Designing a minibinder against a SecA family protein

A phenylalanine projects from a helix in the middle of this binding site, with leucines and valines nearby and charged residues around the edge. The target is a SecA family profile domain-containing protein from Bacteroidota, possibly just one domain of it, and the binder is a helical minibinder of 63 residues.

Target sequence: MIGAISKLFGGNKSEKDVKKITPQVEKINRFFTEYQSLSNDELRNKTNEFKQRIASHLTAIDNQINDKKTAAEELPIADINGRDIIYKEIDDLKKERDSQLEVVLLEILPESFAVVKETSRRFKENSTLECTATELDKALAVKKR

Starting binder: MKFNFDDDELRSMSMEELMETAEELYDEFDKRADGDEDDIEFLKSLARFSIVFLDRAEPARRR

Co-folded model of the target and the binder:
């Protein structure tokens, strides 16, 4: 009895499980299980989906950076001070962009790493079955004869 | 175990090295979950690794 009660309360799981890492592992495993049923095309399309989500998240900041680059190019050559000001603004925007990128990467992390796991599993499976044979591999087998 | 790869390091790795690194990162992730760690920098590094891995694994996107 005492050991069972201590295991329930003294296991610390409920009080220590507020860590951000444990929920992410659980999400990754759920997506990994789900993605095993995808075709190869559907799995590759997840990569494009992630890239589109990242690009959409960054569109506004990227447009601001490009507008600043164009403004710098349109300054008179002699306006060195104005150009220096714009490049400082671009540097500040790039720092903000890195921050926004980290946010969206963390949002997709459980999905993206689950795709990594499934992709790795399929590469190992294909290598075992020799389904990835290339014309070079076929040529090498013929020469070996 | 090293987990804070920059983009140049990841892009220089072979596909086999990336696959081995992915397994090591997941094992480290699992250990940190068991230890109740709260490490945002590890999560950020894992997130960056995942996107570069997938870009490398997609042959139509070679650049």
């Amino acid at each position: 009895m005492i050991g069972a009660i201590s295991k329930l309360f003294g296991g610390n799981k409920s009080e220590k499980d507020v860590k951000k890492i444990t929920p992410q592992v659980e999400k990754i495993n759920r997506f990994f299980t789900e993605y095993q049923s995808l075709s190869n095309d559907e799995l590759r399309n997840k990569t494009n989906e992630f890239k589109q989500r990242i690009a959409s998240h960054l569109t506004a900041i990227d447009n601001q950076i490009n507008d600043k680059k164009t403004a710098a190019e349109e300054l008179p050559i002699a306006d060195i001070n104005g150009r220096d000001i714009i490049y400082k603004e671009i540097d500040d925007l790039k720092k903000e962009r890195d921050s926004q990128l980290e946010v969206v990467l963390l949002e997709i992390l459980p999905e993206s790493f689950a795709v990594v796991k499934e992709t790795s599993r399929r590469f190992k499976e294909n290598s075992t079955l020799e389904c990835t044979a290339t014309e070079l591999d076929k040529a090498l087998a013929v020469k070996k004869r | 175990m090293k987990f804070n790869f920059d983009d140049d390091e990841l892009r220089s790795m072979s596909m086999e090295e990336l696959m081995e690194t992915a397994e090591e990162l997941y094992d480290e992730f699992d250990k940190r979950a068991d230890g109740d760690e709260d490490d945002i920098e590890f999560l950020k590094s894992l997130a960056r690794f995942s996107i570069v891995f997938l870009d490398r694994a997609e042959p139509a996107r070679r650049r």

Every structure and effect described here comes from a computational prediction of the interface, not from measurement. Edits are always made in the binder, and each design is compared with the parent sequence, meaning the best one so far.

Design 1. E23R, R32Q and I51L alter a salt bridge to target K124, a contact with target I21, and packing against target I54, L105 and I108, respectively. Together they are expected to hurt greatly. The binder cannot be placed reliably. Putting arginine beside a lysine may turn attraction into repulsion, but the three effects cannot be separated.

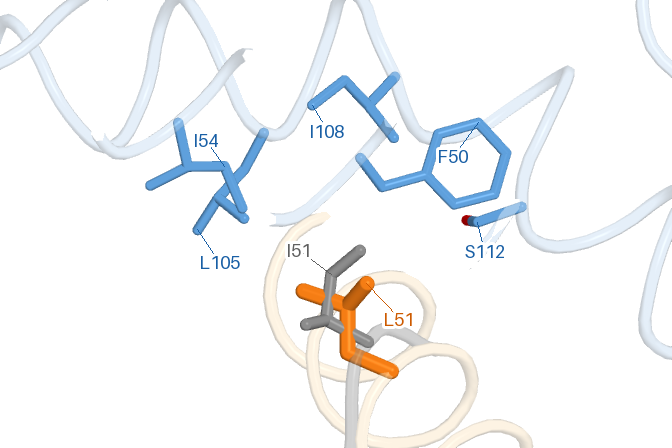
I51L near target F50, I54, L105 and I108, with the old side chain gray, the new one orange and target residues blue. Only one of the repeated predictions is pictured each time, with dashes for its possible hydrogen bonds; the text goes by what most predictions agree on, which may be fewer bonds.

Design 2. A22E replaces an alanine that only grazes target F113 and V116. Little change is expected. The glutamate rests against both residues, and binder I40 gains contact with target L106. The cost of partly burying a charge may offset the added packing.

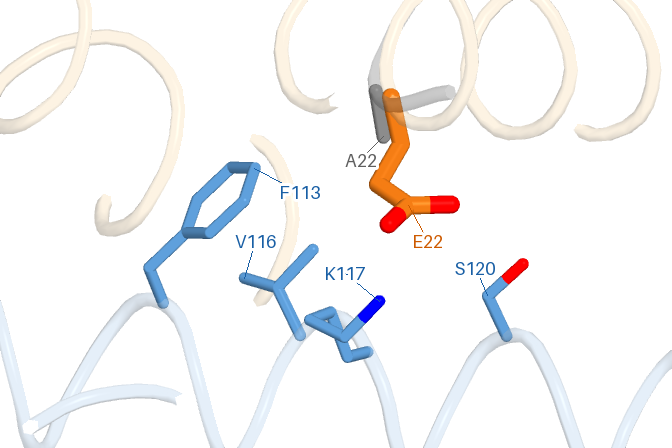
A22E beside target F113, V116, K117 and S120.

Design 3. D36T changes a loop aspartate with no lasting target contact. The edit is expected to neither help nor hurt. Threonine finds no partner either, which probably explains the indifference.

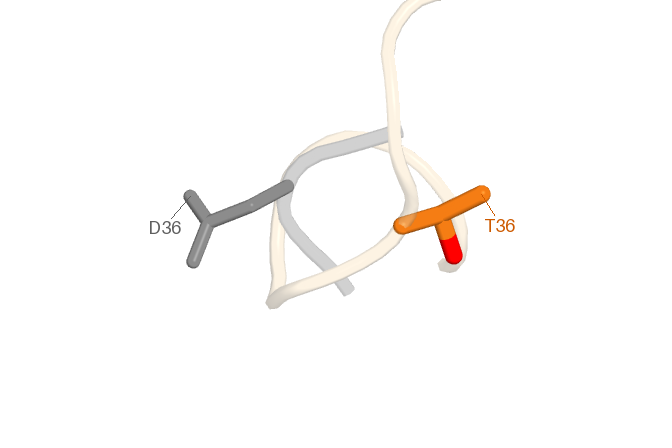
D36T, with the old binder overlaid on the new pose and no target residue close enough to draw.

Design 4. A22E returns with A33V and D39N. Binder A22 lightly touches target F113 and V116, binder A33 lies against target T22 with a backbone hydrogen bond, and binder D39 brushes target I21. This combination is expected to help, and it becomes the parent sequence. Binder E22 packs against target F113 and V116 and forms a salt bridge with K117. Binder N39 hydrogen bonds to the backbone of target K19, and although V33 makes only faint contact, its neighbor D34 now bonds to the backbone of target I21 and T22. Since A22E alone was neutral, these hydrogen bonds are a plausible source of the gain, though no single edit can be credited.

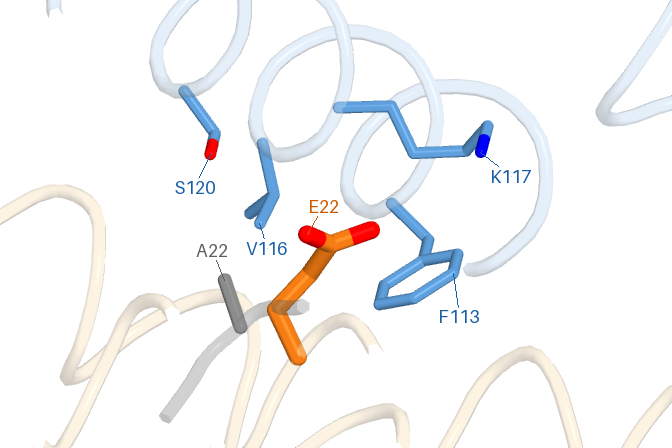
A22E among target F113, V116, K117 and S120.

Design 5. E37Q, L46Q and F53L come together. Binder E37 skims target K19, while L46 lies against target L109 and F113, and F53 against target V116 and T119. The set is expected to hurt badly. No dependable binding arrangement emerges. A polar amide in a hydrophobic patch and the loss of an aromatic ring are both reasonable suspects.

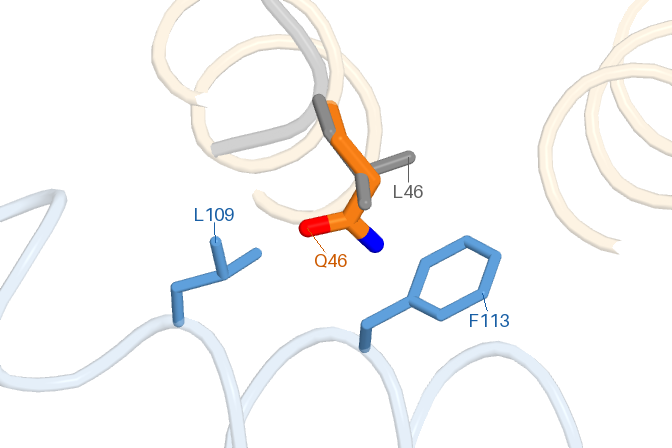
L46Q overlaid on the earlier pose, beside target L109 and F113.

Design 6. A47G removes a methyl group that sits against target L105 and L109. The expected effect is negligible. Glycine hardly reaches those leucines, and hydrogen bonds to target K19 and T22 are lost elsewhere. The contacts do not explain why these losses cost so little.

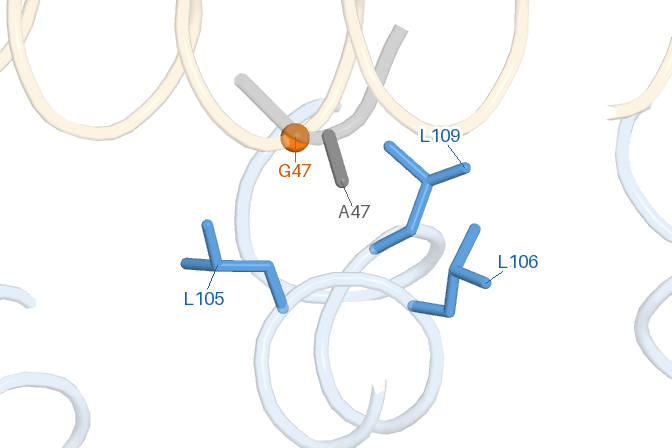
A47G near target L105, L106 and L109.

Design 7. E58L replaces a glutamate in glancing contact with target R44 and T47. It is expected to hurt. Leucine packs against target L43, R44 and T119, but the binder shifts, and its R48 loses a salt bridge to target E102 while its G35 loses a backbone bond to target K19. New hydrophobic contact at one end of a helix may pull the rest out of position.

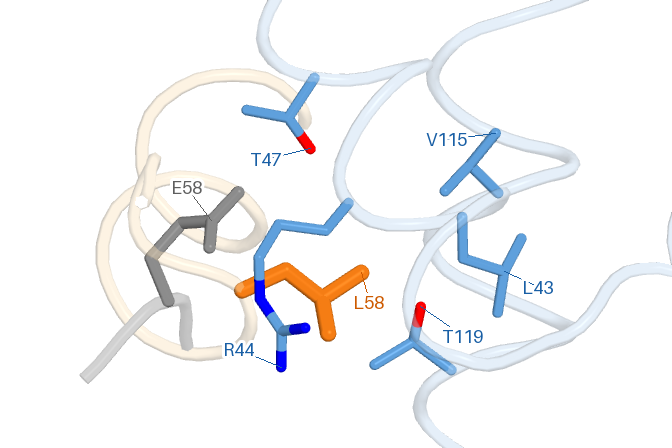
E58L near target L43, R44, T47 and T119, with the old binder overlaid on the new pose.

Design 8. L46Y puts an aromatic ring where leucine meets target L109 and F113. The exchange is expected to hurt. Tyrosine keeps both partners, but the binder moves. Despite some new contacts, its E22 loses the packing on target F113 and the salt bridge to K117. The ring is probably too bulky for this space.

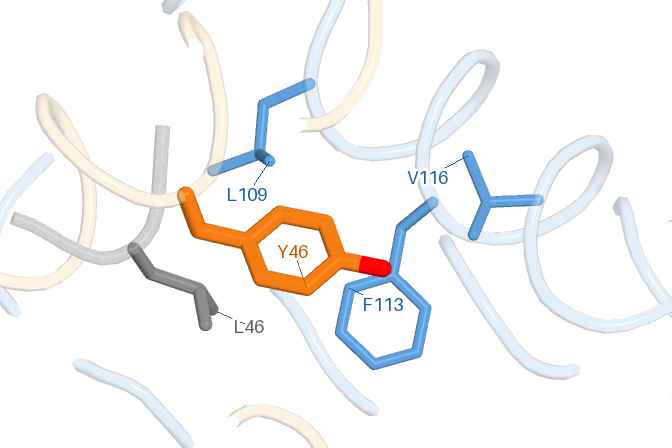
L46Y beside target L109, F113 and V116.

Design 9. The edits are L43K, L54Q and E58M. Binder L43 contacts target I21, Q24 and L109, L54 nestles against target F50, V115 and V116, and E58 grazes target R44 and T47. This design is expected to hurt severely. In a shifted pose, binder K43 pairs with target E102, Q54 hydrogen bonds to target T119 and the backbone of target L43, and M58 reaches target N40, L43 and T119. The new polar bonds apparently cannot replace the leucines' hydrophobic packing, although each edit's share is unknown.

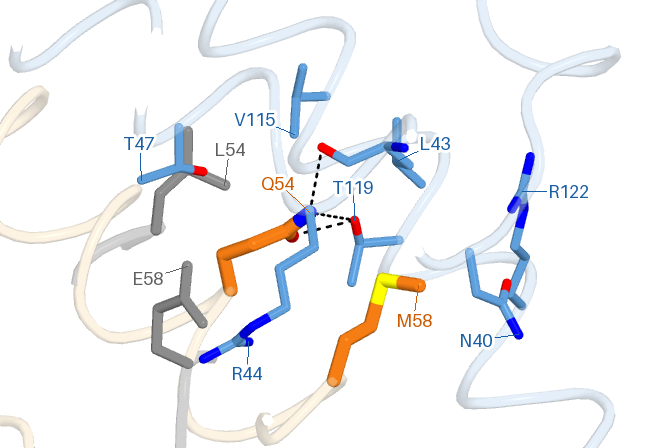
L54Q and E58M among target N40, L43, R44, V115 and T119.

Design 10. I51V, F53I and L54A each shrink a hydrophobic side chain. Binder I51 touches target I54 and L105, F53 touches target V116 and T119, and L54 touches target F50, V115 and V116. Trimming all three is expected to hurt greatly. The predicted placement becomes unreliable, perhaps because this stretch of helix no longer fills the surface opposite it.

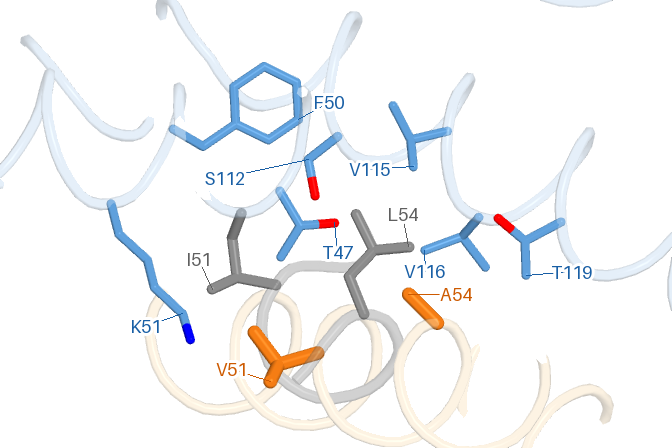
L54A and I51V near target T47, F50, S112, V115 and V116.

Design 11. Y26S replaces a tyrosine that hydrogen bonds to target N29 and leans on target F113 and K117. The edit is expected to help and is carried forward. Serine still contacts F113, while binder E22 trades its salt bridge with target K117 for a hydrogen bond to target S120. Removing the ring may let the helix settle more comfortably, but other contacts are lost too, so the explanation is uncertain.

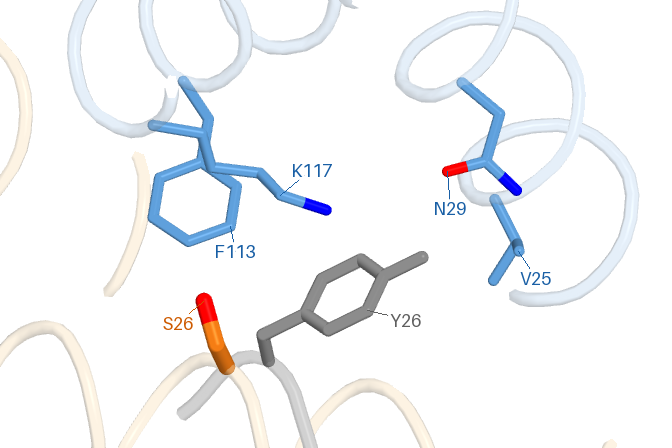
Y26S beside target V25, N29, F113 and K117.

Design 12. K44E, L46P and R62Q are combined. Binder K44 forms a salt bridge with target E102, L46 rests on target L109 and F113, and R62 lies near the like charge of target R44. These edits are expected to hurt badly. The prediction gives no trustworthy complex. Glutamate could repel E102 and proline could break the helix, outweighing any relief from removing the arginine.

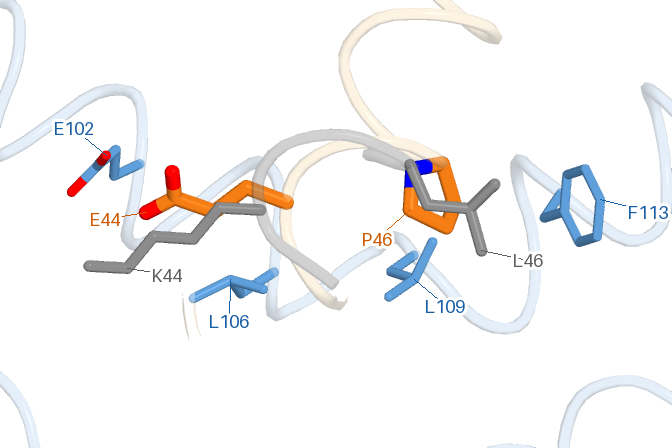
L46P and K44E overlaid on the earlier pose, near target E102, L106, L109 and F113.

Design 13. L46V shortens the side chain facing target L109 and F113. This is expected to help, and valine joins the parent sequence. It keeps both contacts, and binder L25 and F29 now also reach target F113. Set beside the tyrosine result, this suggests that a compact hydrophobic residue lets the neighboring helix close around the target's ring.

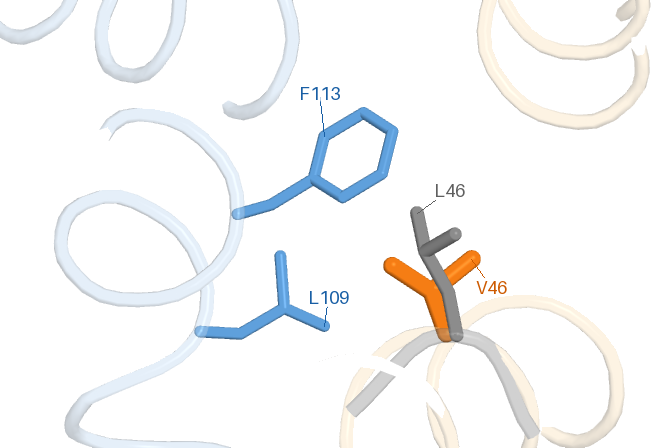
L46V against target L109 and F113.

Design 14. D30Q changes a helix aspartate that has no consistent partner on the target. No real difference is expected. Glutamine also stays out of the interface, so the charge here seems unimportant.

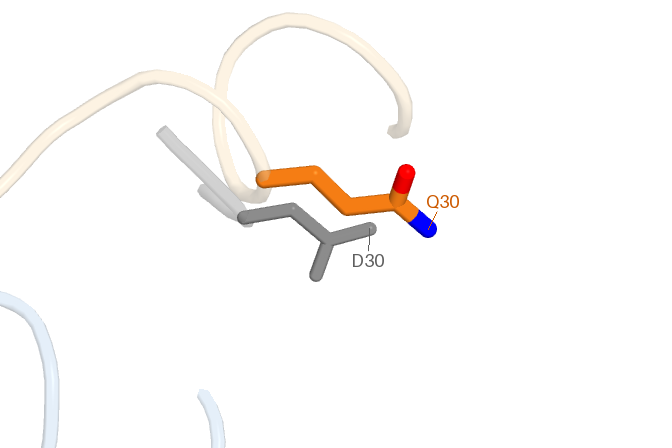
D30Q, with no target residue near enough to show.

Design 15. R61Q replaces a loop arginine resting on target F123. The expected outcome is essentially unchanged. Glutamine keeps that contact and adds target R44 and T119. Contacts so near the end of the binder may be too loosely held to matter much.

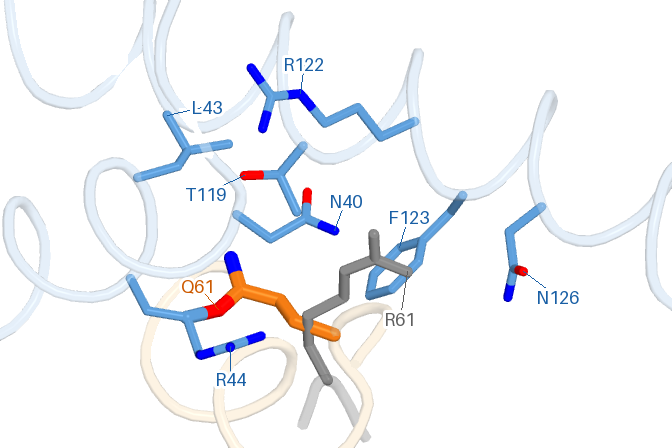
R61Q near target R44, T119, R122 and F123.

Design 16. L25H alters a leucine that now lies against target F113. Histidine is expected to hurt. It still touches the ring, but the backbone bond between binder G35 and target K19 disappears. That bond was also lost without harm in design 6, so the likelier cause is a more polar side chain in a hydrophobic cluster.

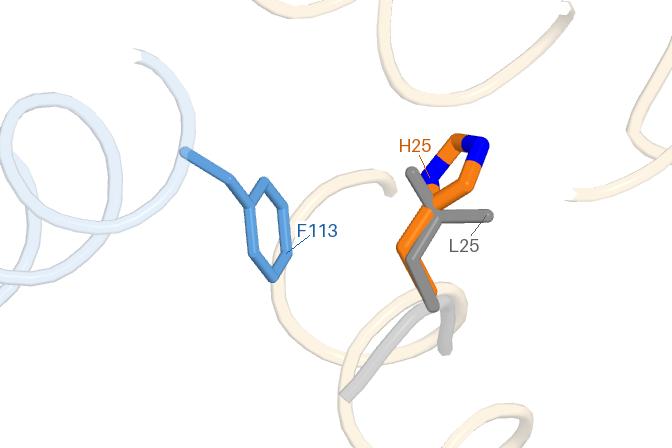
L25H beside target F113.

Design 17. I40T, I51M and R61Q change residues that contact target V18, L105 and F123, respectively. On balance they are expected to be neutral. Binder T40 only brushes target K19, M51 reaches target F50 and I54, and Q61 meets target R44 and T119. Meanwhile binder D34 loses its hydrogen bonds to target I21 and T22, so gains and losses may cancel.

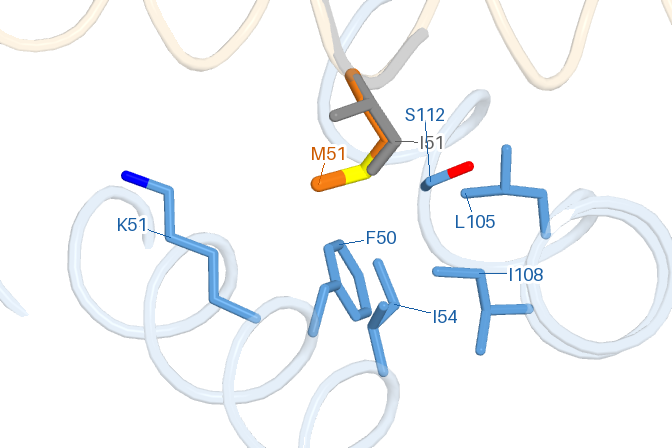
I51M among target F50, I54, L105 and I108.

Design 18. S12A edits a serine in the first helix that makes no sustained target contact. It is expected to leave binding much as it was. Alanine makes none either, consistent with a position outside the interface.

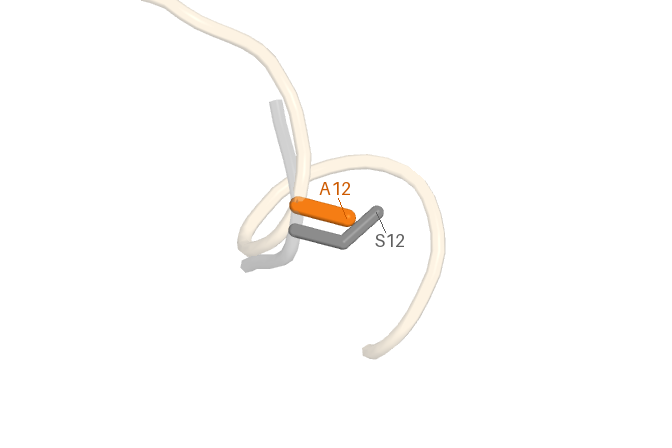
S12A, with no target residue within drawing distance.

Design 19. F29M replaces a ring packed against target I21, V25, I28 and F113. Neither help nor harm is expected. Methionine keeps the same partners, suggesting that a sizeable hydrophobic side chain is enough here, aromatic or not.

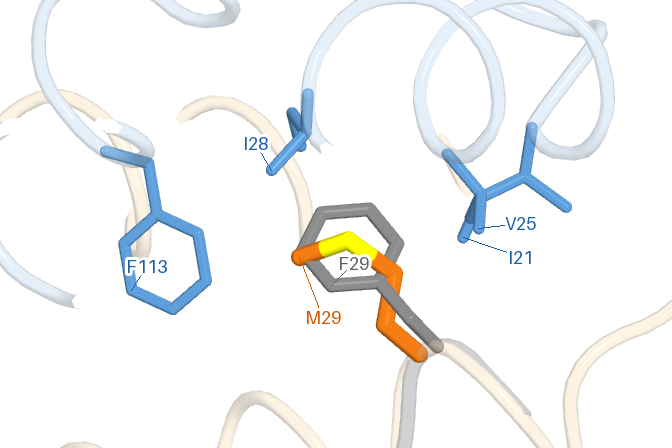
F29M against target I21, V25, I28 and F113.

The best overall is design 13, which carries A22E, Y26S, A33V, D39N and L46V. Relative to the start, these edits are expected to help greatly, and the interface is predicted with confidence.

Final binder: MKFNFDDDELRSMSMEELMETEEELSDEFDKRVDGDEDNIEFLKSVARFSIVFLDRAEPARRR

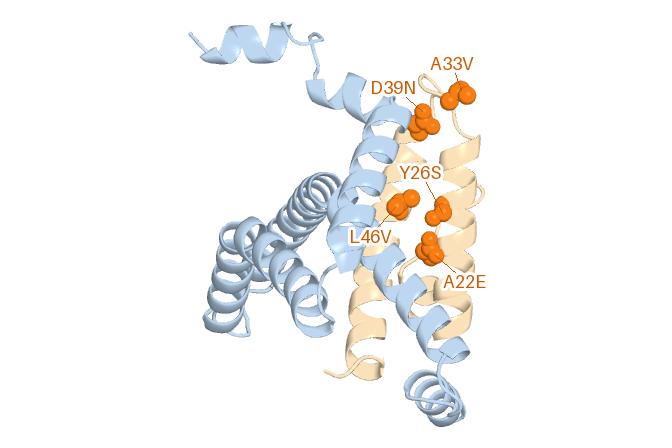
The final complex, with the target pale blue, the binder pale orange and side chains that differ from the start as orange spheres.

The predictions favor a close hydrophobic fit around target F113 and L109. On the binder, that means compact valine at 46, leucine over histidine at 25, phenylalanine or methionine at 29, and small serine over tyrosine at 26. They also support keeping binder L43, F53 and L54 large and hydrophobic, to cover target I21, F50, V115 and V116, although these positions were edited only in groups.

Around that core, the favored design makes polar contacts. Binder D34 and N39 hydrogen bond to the target backbone between K19 and T22, binder E22 and E23 pair with target K124, binder K44 with target E102, and binder D55 with target K51. Binder positions 12, 30, 36, 47 and 61 tolerate the edits tried. The predictions argue against tyrosine at 46 and leucine at 58, and, less directly, against polar residues or proline in the core and reversed charges at the salt bridges. They do not reward new contacts that come with a shift in the binder's pose.